An arginine sits on a strand of the target, a HigB family toxin from a Bacteroidota type II toxin-antitoxin system, and hydrogen-bonds to the backbone of a nanobody's CDR3 loop. Near it lie hydrophobic side chains, asparagines and charges of both signs. All structures and binding effects here are computed with a model, not measured.

Target sequence: MNIITRRTLLYYIEQYPLAANSLKSWYDELLKAGFNNFNELKEVYGNASIIPNIRIVFNIKGNSYRLIVSVRFETQALYVIWFGPHAAYDKVDAANVKFITNPNKK

Starting nanobody: EVQLVESGGRLVRTGGSLRLSCAASGSTSRIAAMGWFRQAPGKEREVVALILSGNGSTWHADFVKGRFTISRDNAKNTVYLQMNSLKPEDTAVYYCAASLDYEVDSYWGQGTQVTVSS

In silico complex, binder last:
């Protein structure tokens, strides 16, 4: 899948160095992945959650970190929305949190 | 830009059935997925069902599986939620949402109230 963007993931790796290897492993897996729907994604990532605003939450490094993405199966695009430790995730509005940079937001 | 208008919410008895509709207008050719969400008083909004525009693949939350069915008409601009075997715990405002290709944020309707009485 096309991950939008690798620069955004590098930003989060700088913020959370202890998650770097796990986040890089996730990135490499998703680059090779060709999921066509939510059910196929859930078969591989059984702990992933589908949440409001049509977003997906992955568990990274066990339960230590959360990764929020938006997915477009027809175009094979995956937008990196937010990444952080579990405690920060408990305080974020996962359905409505914005990009840090907002590169395509008007 | 996409506008979404939900309709069909009303008062029904336990065990009853109801069909919700969501009509999309505007830049509808870019819609990647549509879905139904609900929010009961004092609870967080939760995903009920999703449908993909391309292949029509559906996904349903476990708490509605076998009772609710998302579908799309031939025009691809309207989605439905068929709700059967309704329970009082299904009482909520039901929201329609659409995600678009090349946009991060989704578009939301204003919601339609479903009330299930004993």
């Amino acid at each position: 899948m096309n991950i939008i963007t690798r620069r955004t993931l590098l930003y989060y790796i700088e913020q959370y160095p202890l998650a770097a290897n796990s986040l890089k492993s996730w990135y490499d897996e998703l680059l090779k992945a060709g999921f066509n729907n939510f059910n196929e994604l859930k078969e591989v990532y059984g702990n992933a959650s589908i949440i409001p605003n049509i977003r997906i939450v992955f568990n990274i490094k066990g339960n230590s970190y959360r990764l929020i993405v938006s997915v477009r199966f027809e175009t094979q695009a995956l937008y990196v929305i937010w990444f952080g430790p579990h405690a920060a995730y408990d305080k974020v509005d996962a359905a409505n949190v914005k990009f840090i940079t907002n590169p395509n937001k008007k | 830009e996409v506008q979404l208008v939900e309709s069909g919410g009303r008062l029904v008895r336990t065990g009853g059935s109801l069909r919700l509709s969501c009509a999309a207008s505007g830049s509808t050719s870019r819609i990647a997925a549509m879905g139904w969400f609900r929010q009961a008083p004092g609870k967080e909004r939760e995903v009920v069902a999703l449908i993909l525009s391309g292949n029509g693949s559906t996904w349903h939350a476990d708490f509605v599986k076998g009772r609710f069915t998302i579908s799309r008409d031939n025009a691809k601009n309207t989605v439905y939620l068929q709700m059967n075997s309704l329970k009082p715990e299904d009482t909520a405002v039901y929201y329609c949402a659409a995600s678009l290709d090349y946009e991060v944020d989704s578009y939301w309707g204003q919601g339609t109230q479903v009330t299930v009485s004993s």

Numbering runs sequentially along each chain, with no antibody scheme, which makes that arginine Arg72. Each mutant is built on and compared with the template, the best design so far, beginning with the starting nanobody.

Q: In the binder's CDR3, Ser99 rests against target Ile54, and the backbone of Glu103 hydrogen-bonds to target Arg72. Following Ser99 to Ile and Glu103 to Phe, how does predicted binding compare with the template's?

A: The mutant is predicted to bind far worse, and the model cannot place it reliably. A branched side chain at 99 or a ring at 103 might disturb the loop, but neither change can be blamed alone. Both are dropped.

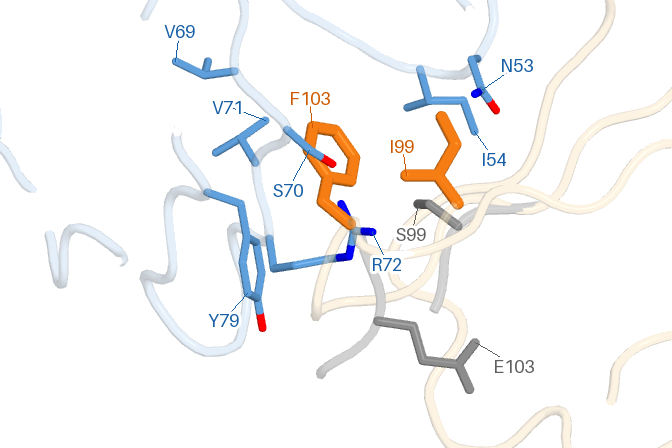
Ser99 to Ile and Glu103 to Phe are overlaid on the template's pose near target Ile54, Arg72 and Tyr79, with old side chains gray, new ones orange and target residues blue. The close-ups each come from a single predicted structure, whose polar contacts are dashed; a bond that most other predictions lack is treated as absent in the text.

Q: Binder Asp101, in CDR3, holds its negative charge close to that of target Glu74. Is modelled binding tighter or looser after Asp101 to Trp?

A: Much looser in the model, with no dependable arrangement of the complex. The change removes a likely repulsion, so the large, rigid indole presumably costs more than that relief is worth. The template stands.

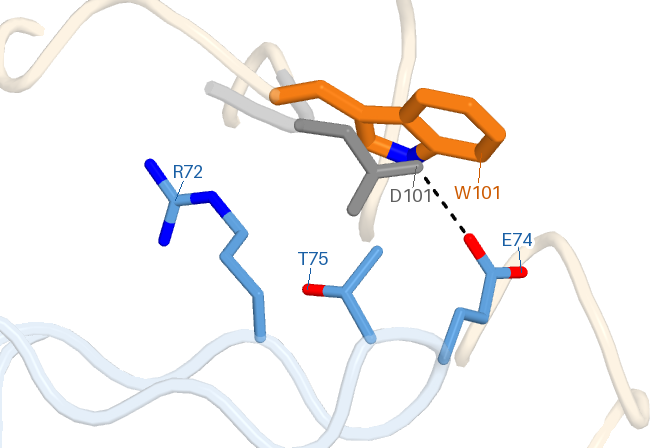
Asp101 to Trp is shown with target Arg72, Glu74 and Thr75.

Q: Binder Ser106, in CDR3, lies against target Asn53 and hydrogen-bonds to both its backbone and its side chain. Is the Ser106 to Ala mutant predicted to be a stronger or weaker binder than the template?

A: Far weaker, by prediction, and it is set aside. Its position on the target is uncertain. Alanine lacks serine's hydroxyl, and this particular template may depend on the hydrogen bonds made there.

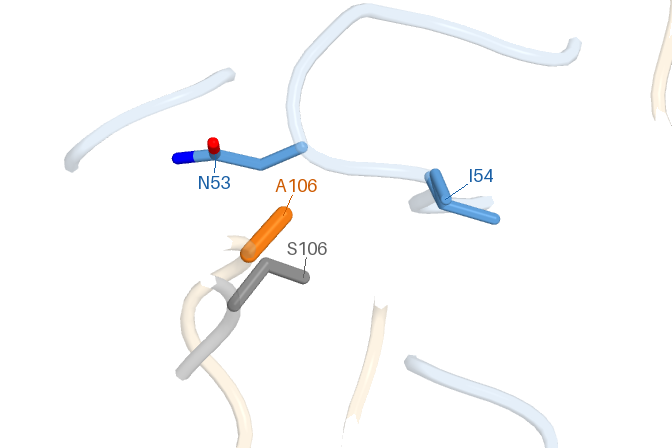
Ser106 to Ala is shown beside target Asn53 and Ile54.

Q: How would you describe the expected impact on binding of Ser99 to Arg, which replaces the small binder residue touching target Ile54?

A: Negative, most likely: predicted binding falls, and the template is kept. No trustworthy contacts emerge. A long, positive side chain plausibly suits neither the hydrophobic Ile54 nor the target's nearby Arg72.

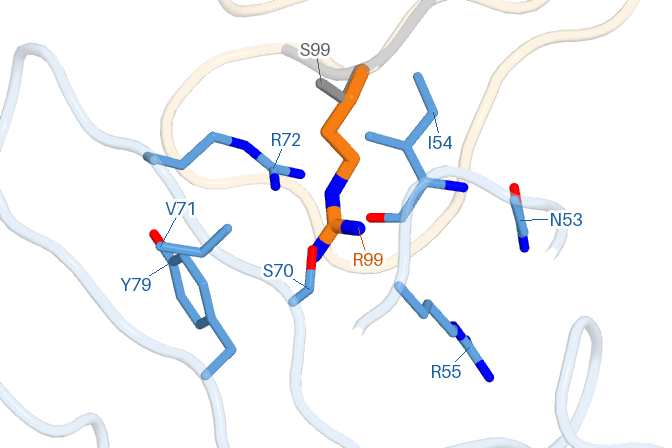
Ser99 to Arg is overlaid on the template's pose near target Ile54, Arg55 and Arg72.

Q: Binder Asp105, in CDR3, forms salt bridges with target Arg55 and Lys98. Which predicted bin fits Asp105 to Trp: stronger binder, weaker binder or no change?

A: Weaker binder, by a wide computed margin, so aspartate stays. The model finds no convincing way to seat the mutant. Tryptophan cannot form salt bridges, and its bulk may add to the loss.

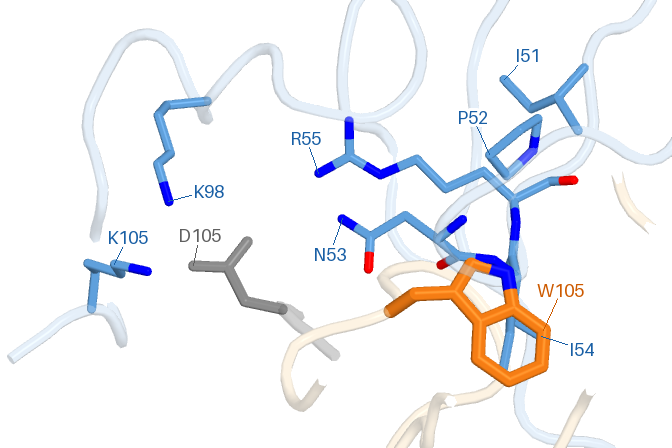
Asp105 to Trp is overlaid on the template's pose near target Asn53, Arg55 and Lys98.

Q: Asp105 to Ser puts a small, polar residue in place of the same binder partner of target Arg55 and Lys98. Going by the model, should it be avoided?

A: Yes, predicted binding drops, and the change is discarded. The contacts are again uncertain. Since a small neutral side chain and a large one both fall short, the negative charge is probably what matters opposite these basic residues.

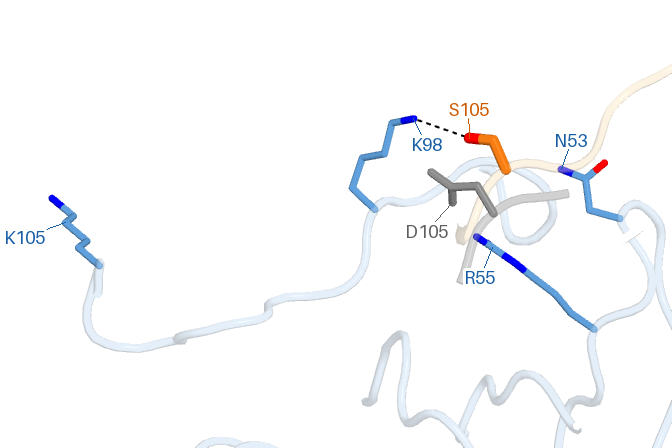
Asp105 to Ser is shown with target Asn53, Arg55, Lys98 and Lys105.

Q: Following Asp101 to Leu, which replaces the binder's acidic residue near target Glu74, how does modelled binding compare with the template's?

A: The mutant is predicted to bind better and becomes the template. Leu101 now packs against Glu74. Leucine likely removes the repulsion while covering the carbon portion of the glutamate side chain. Tryptophan also removes the charge, so size and shape appear to count too.

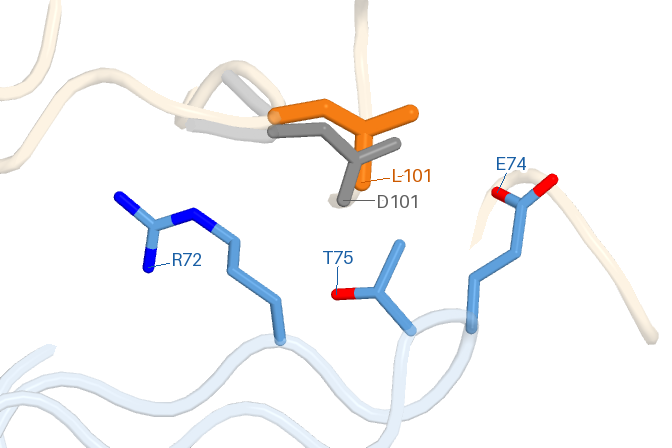
Asp101 to Leu is shown with target Arg72, Glu74 and Thr75.

Q: The backbone of binder Thr58, in CDR2, hydrogen-bonds to target Asn39, while binder Ser99 now only grazes target Ile54 and Arg72. Is computed binding tighter or looser after Thr58 to Leu with Ser99 to Trp?

A: Far looser, as computed, and neither change is kept. The complex is too uncertain to read. Tryptophan may overfill its space, or leucine may shift the CDR2 backbone, but the pair does not separate these possibilities.

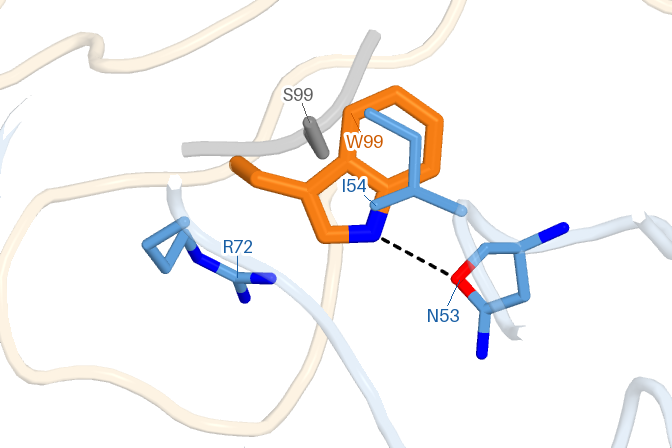
Ser99 to Trp is shown with target Asn53, Ile54 and Arg72.

Q: In this template, binder Ser106 touches target Asn53 and hydrogen-bonds only to its backbone. Is the Ser106 to Pro mutant expected to be a stronger or weaker binder?

A: It is expected to be much weaker, and the template stands. No clear binding geometry appears. Proline removes the backbone NH and restricts the chain's angles, which could distort the end of CDR3.

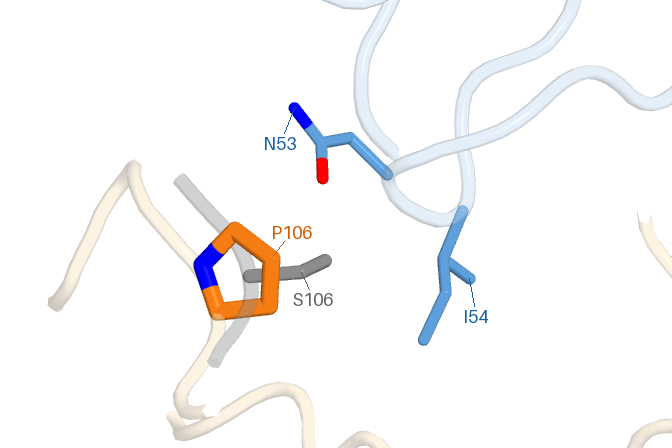
Ser106 to Pro is shown beside target Asn53 and Ile54.

Q: Binder Leu52, in CDR2, nestles against target Asn37, Phe38 and Phe73. How would you describe the modelled impact of Leu52 to Ala on binding?

A: Strongly negative in the model, so leucine remains. The mutant cannot be placed with any assurance. A lone methyl group is probably too short to cover the aromatic patch that leucine reaches.

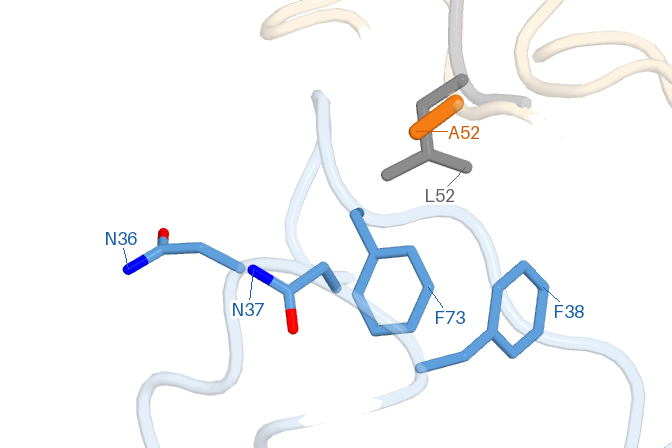
Leu52 to Ala is shown with target Asn37, Phe38 and Phe73.

Q: Binder Ser57, in CDR2, sits against target Asn37. Where does the prediction sort Ser57 to Leu: stronger binder, weaker binder or no change?

A: Weaker binder, with a large predicted loss, and serine is retained. There are no reliable new contacts to explain it. One possibility is that a larger, greasy side chain fits poorly against this asparagine-rich stretch of the target.

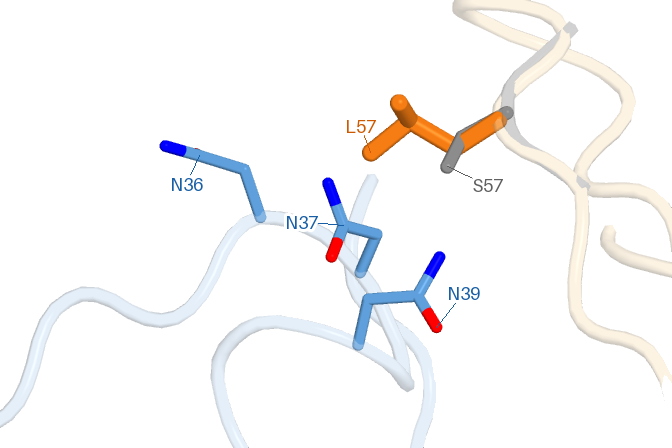
Ser57 to Leu is overlaid on the template's pose near target Asn36, Asn37 and Asn39.

Q: Leu52 to Gly removes the binder side chain that meets target Asn37, Phe38 and Phe73. According to the model, should it be avoided?

A: Yes, predicted binding drops sharply, and the template is unchanged. Gly52 makes no consistent contact with the target. Binder Ser53 and the backbone of binder Gly54 gain hydrogen bonds to target Glu74, while binder Leu101 loses its packing there. The new polar contacts apparently cannot replace the hydrophobic packing.

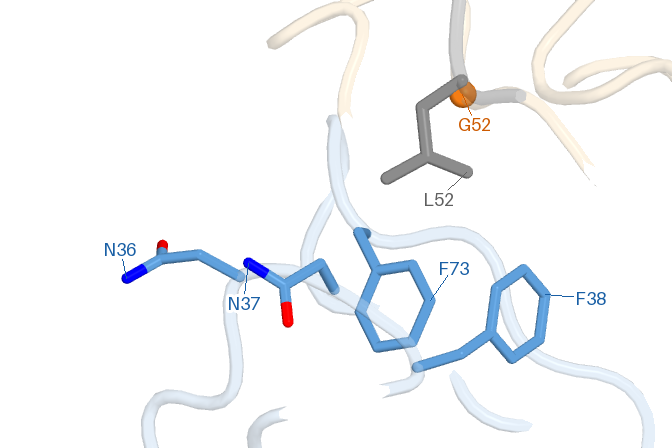
Leu52 to Gly is shown with target Asn37, Phe38 and Phe73.

Q: Binder Ser106 still touches target Asn53 and hydrogen-bonds to its backbone. Following Ser106 to Ala, now with Leu101 in the binder, how does predicted binding compare with the template's?

A: The mutant is predicted to bind better and becomes the template. Ala106 stays against Asn53 without the hydrogen bond, and binder framework residue Phe37 gains contact with target Ile51. The same change fares far worse alongside Asp101, so its effect depends on the background. Perhaps Leu101 seats the loop in a way that makes the hydroxyl dispensable, though the contacts do not fully explain the reversal.

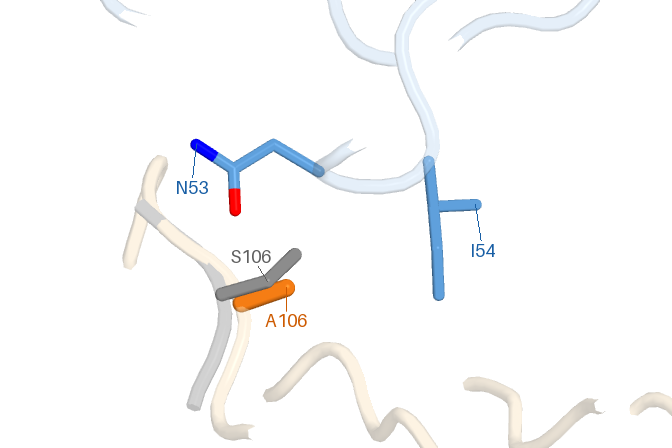
Ser106 to Ala is drawn with target Asn53 and Ile54.

Q: Binder Ala106 rests on target Asn53. Is modelled binding tighter or looser after Ala106 to Asp?

A: Much looser in the model, so alanine stays. No well-defined complex results. Pressing a carboxylate into this close contact may strip away its water without supplying a suitable partner.

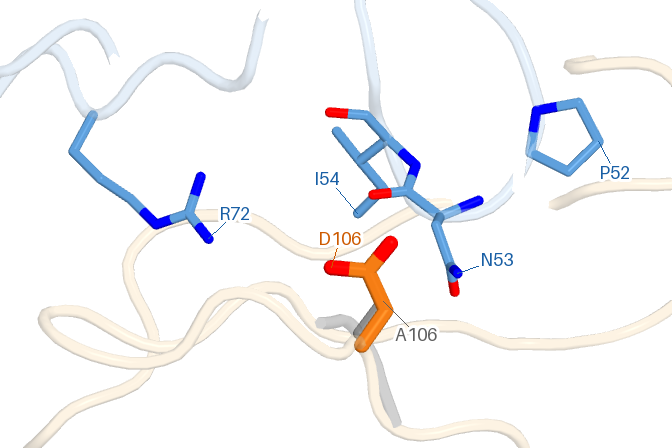
Ala106 to Asp is overlaid on the template's pose near target Asn53, Ile54 and Arg72.

Q: Binder Ala32, in CDR1, just brushes target Arg72, and binder Ser99 has similarly light contact with target Ile54 and Arg72. Is the mutant with Ala32 to Asp and Ser99 to Leu predicted to be a stronger or weaker binder than the template?

A: Stronger, by prediction, and both changes enter the template. Leu99 packs against Ile54 and Arg72. Asp32 lies against Arg72 and hydrogen-bonds to the backbone of target Phe73 and Glu74, despite the latter's like charge. Binder Leu101 also reaches target Thr75. Leucine plausibly fills spare room while aspartate satisfies backbone NH groups at the start of a helix, but neither change can be credited alone.

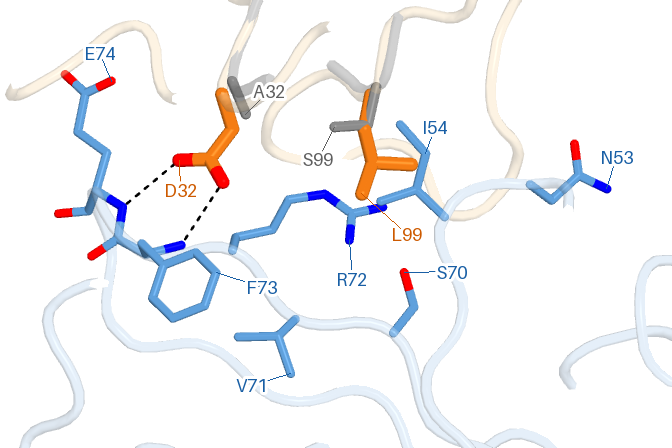
Ala32 to Asp and Ser99 to Leu are shown with target Ile54, Arg72, Phe73 and Glu74.

Q: How would you describe the expected impact on binding of Leu52 to Phe, at the binder position that contacts target Asn37, Phe38 and Phe73?

A: Negative, most likely: computed binding is weaker, and leucine is kept. Phe52 meets the same target residues, but other contacts shift. Binder Ser57 gains a hydrogen bond to target Asn37, and binder Asp105 and the Ala106 backbone gain bonds to target Asn53. Meanwhile, binder Leu50 loses contact with target Phe38, and binder Asn55 and Trp108 lose their hydrogen bonds to target Asn36 and Asn53, respectively. The larger ring seems to nudge the interface into a poorer fit.

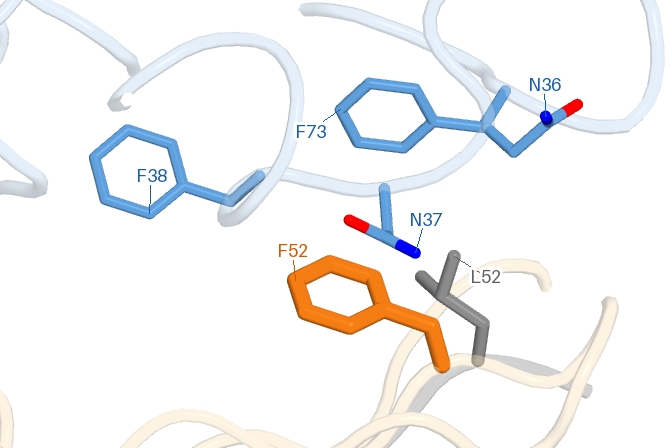
Leu52 to Phe is shown with target Asn36, Asn37, Phe38 and Phe73.

The best design overall carries Ala32 to Asp, Ser99 to Leu, Asp101 to Leu and Ser106 to Ala. It is predicted to bind far better than the starting nanobody, with a confidently modelled interface.

Final sequence: EVQLVESGGRLVRTGGSLRLSCAASGSTSRIDAMGWFRQAPGKEREVVALILSGNGSTWHADFVKGRFTISRDNAKNTVYLQMNSLKPEDTAVYYCAALLLYEVDAYWGQGTQVTVSS

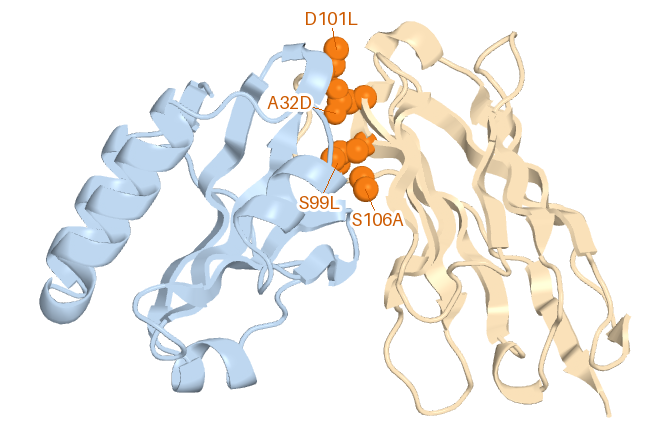
The whole final complex is shown with the target pale blue, the binder pale orange and the side chains that differ from the start as orange spheres.

The predictions favor a binder whose CDR3 backbone hydrogen-bonds to target Arg72, supported by medium-sized hydrophobic side chains: Leu52 on target Phe38 and Phe73, and Leu101 on target Glu74 and Thr75. They favor binder Leu99 and Asp32 as a pair around Arg72, a negative charge at binder 105 facing target Arg55, and a small residue at binder 106 against target Asn53, preferably alanine once Leu101 is present. Binder Phe37, Val47, Leu50, Trp59 and Trp108 cover the target from Ile50 to Ile54, although no mutant tests them.

In the binder, the predictions argue against shrinking or enlarging Leu52, neutralizing Asp105, or placing leucine at 57, arginine at 99, tryptophan at 101, or proline or aspartate at 106. They favor fitting each side chain to its space, and judging each change in the template that will carry it.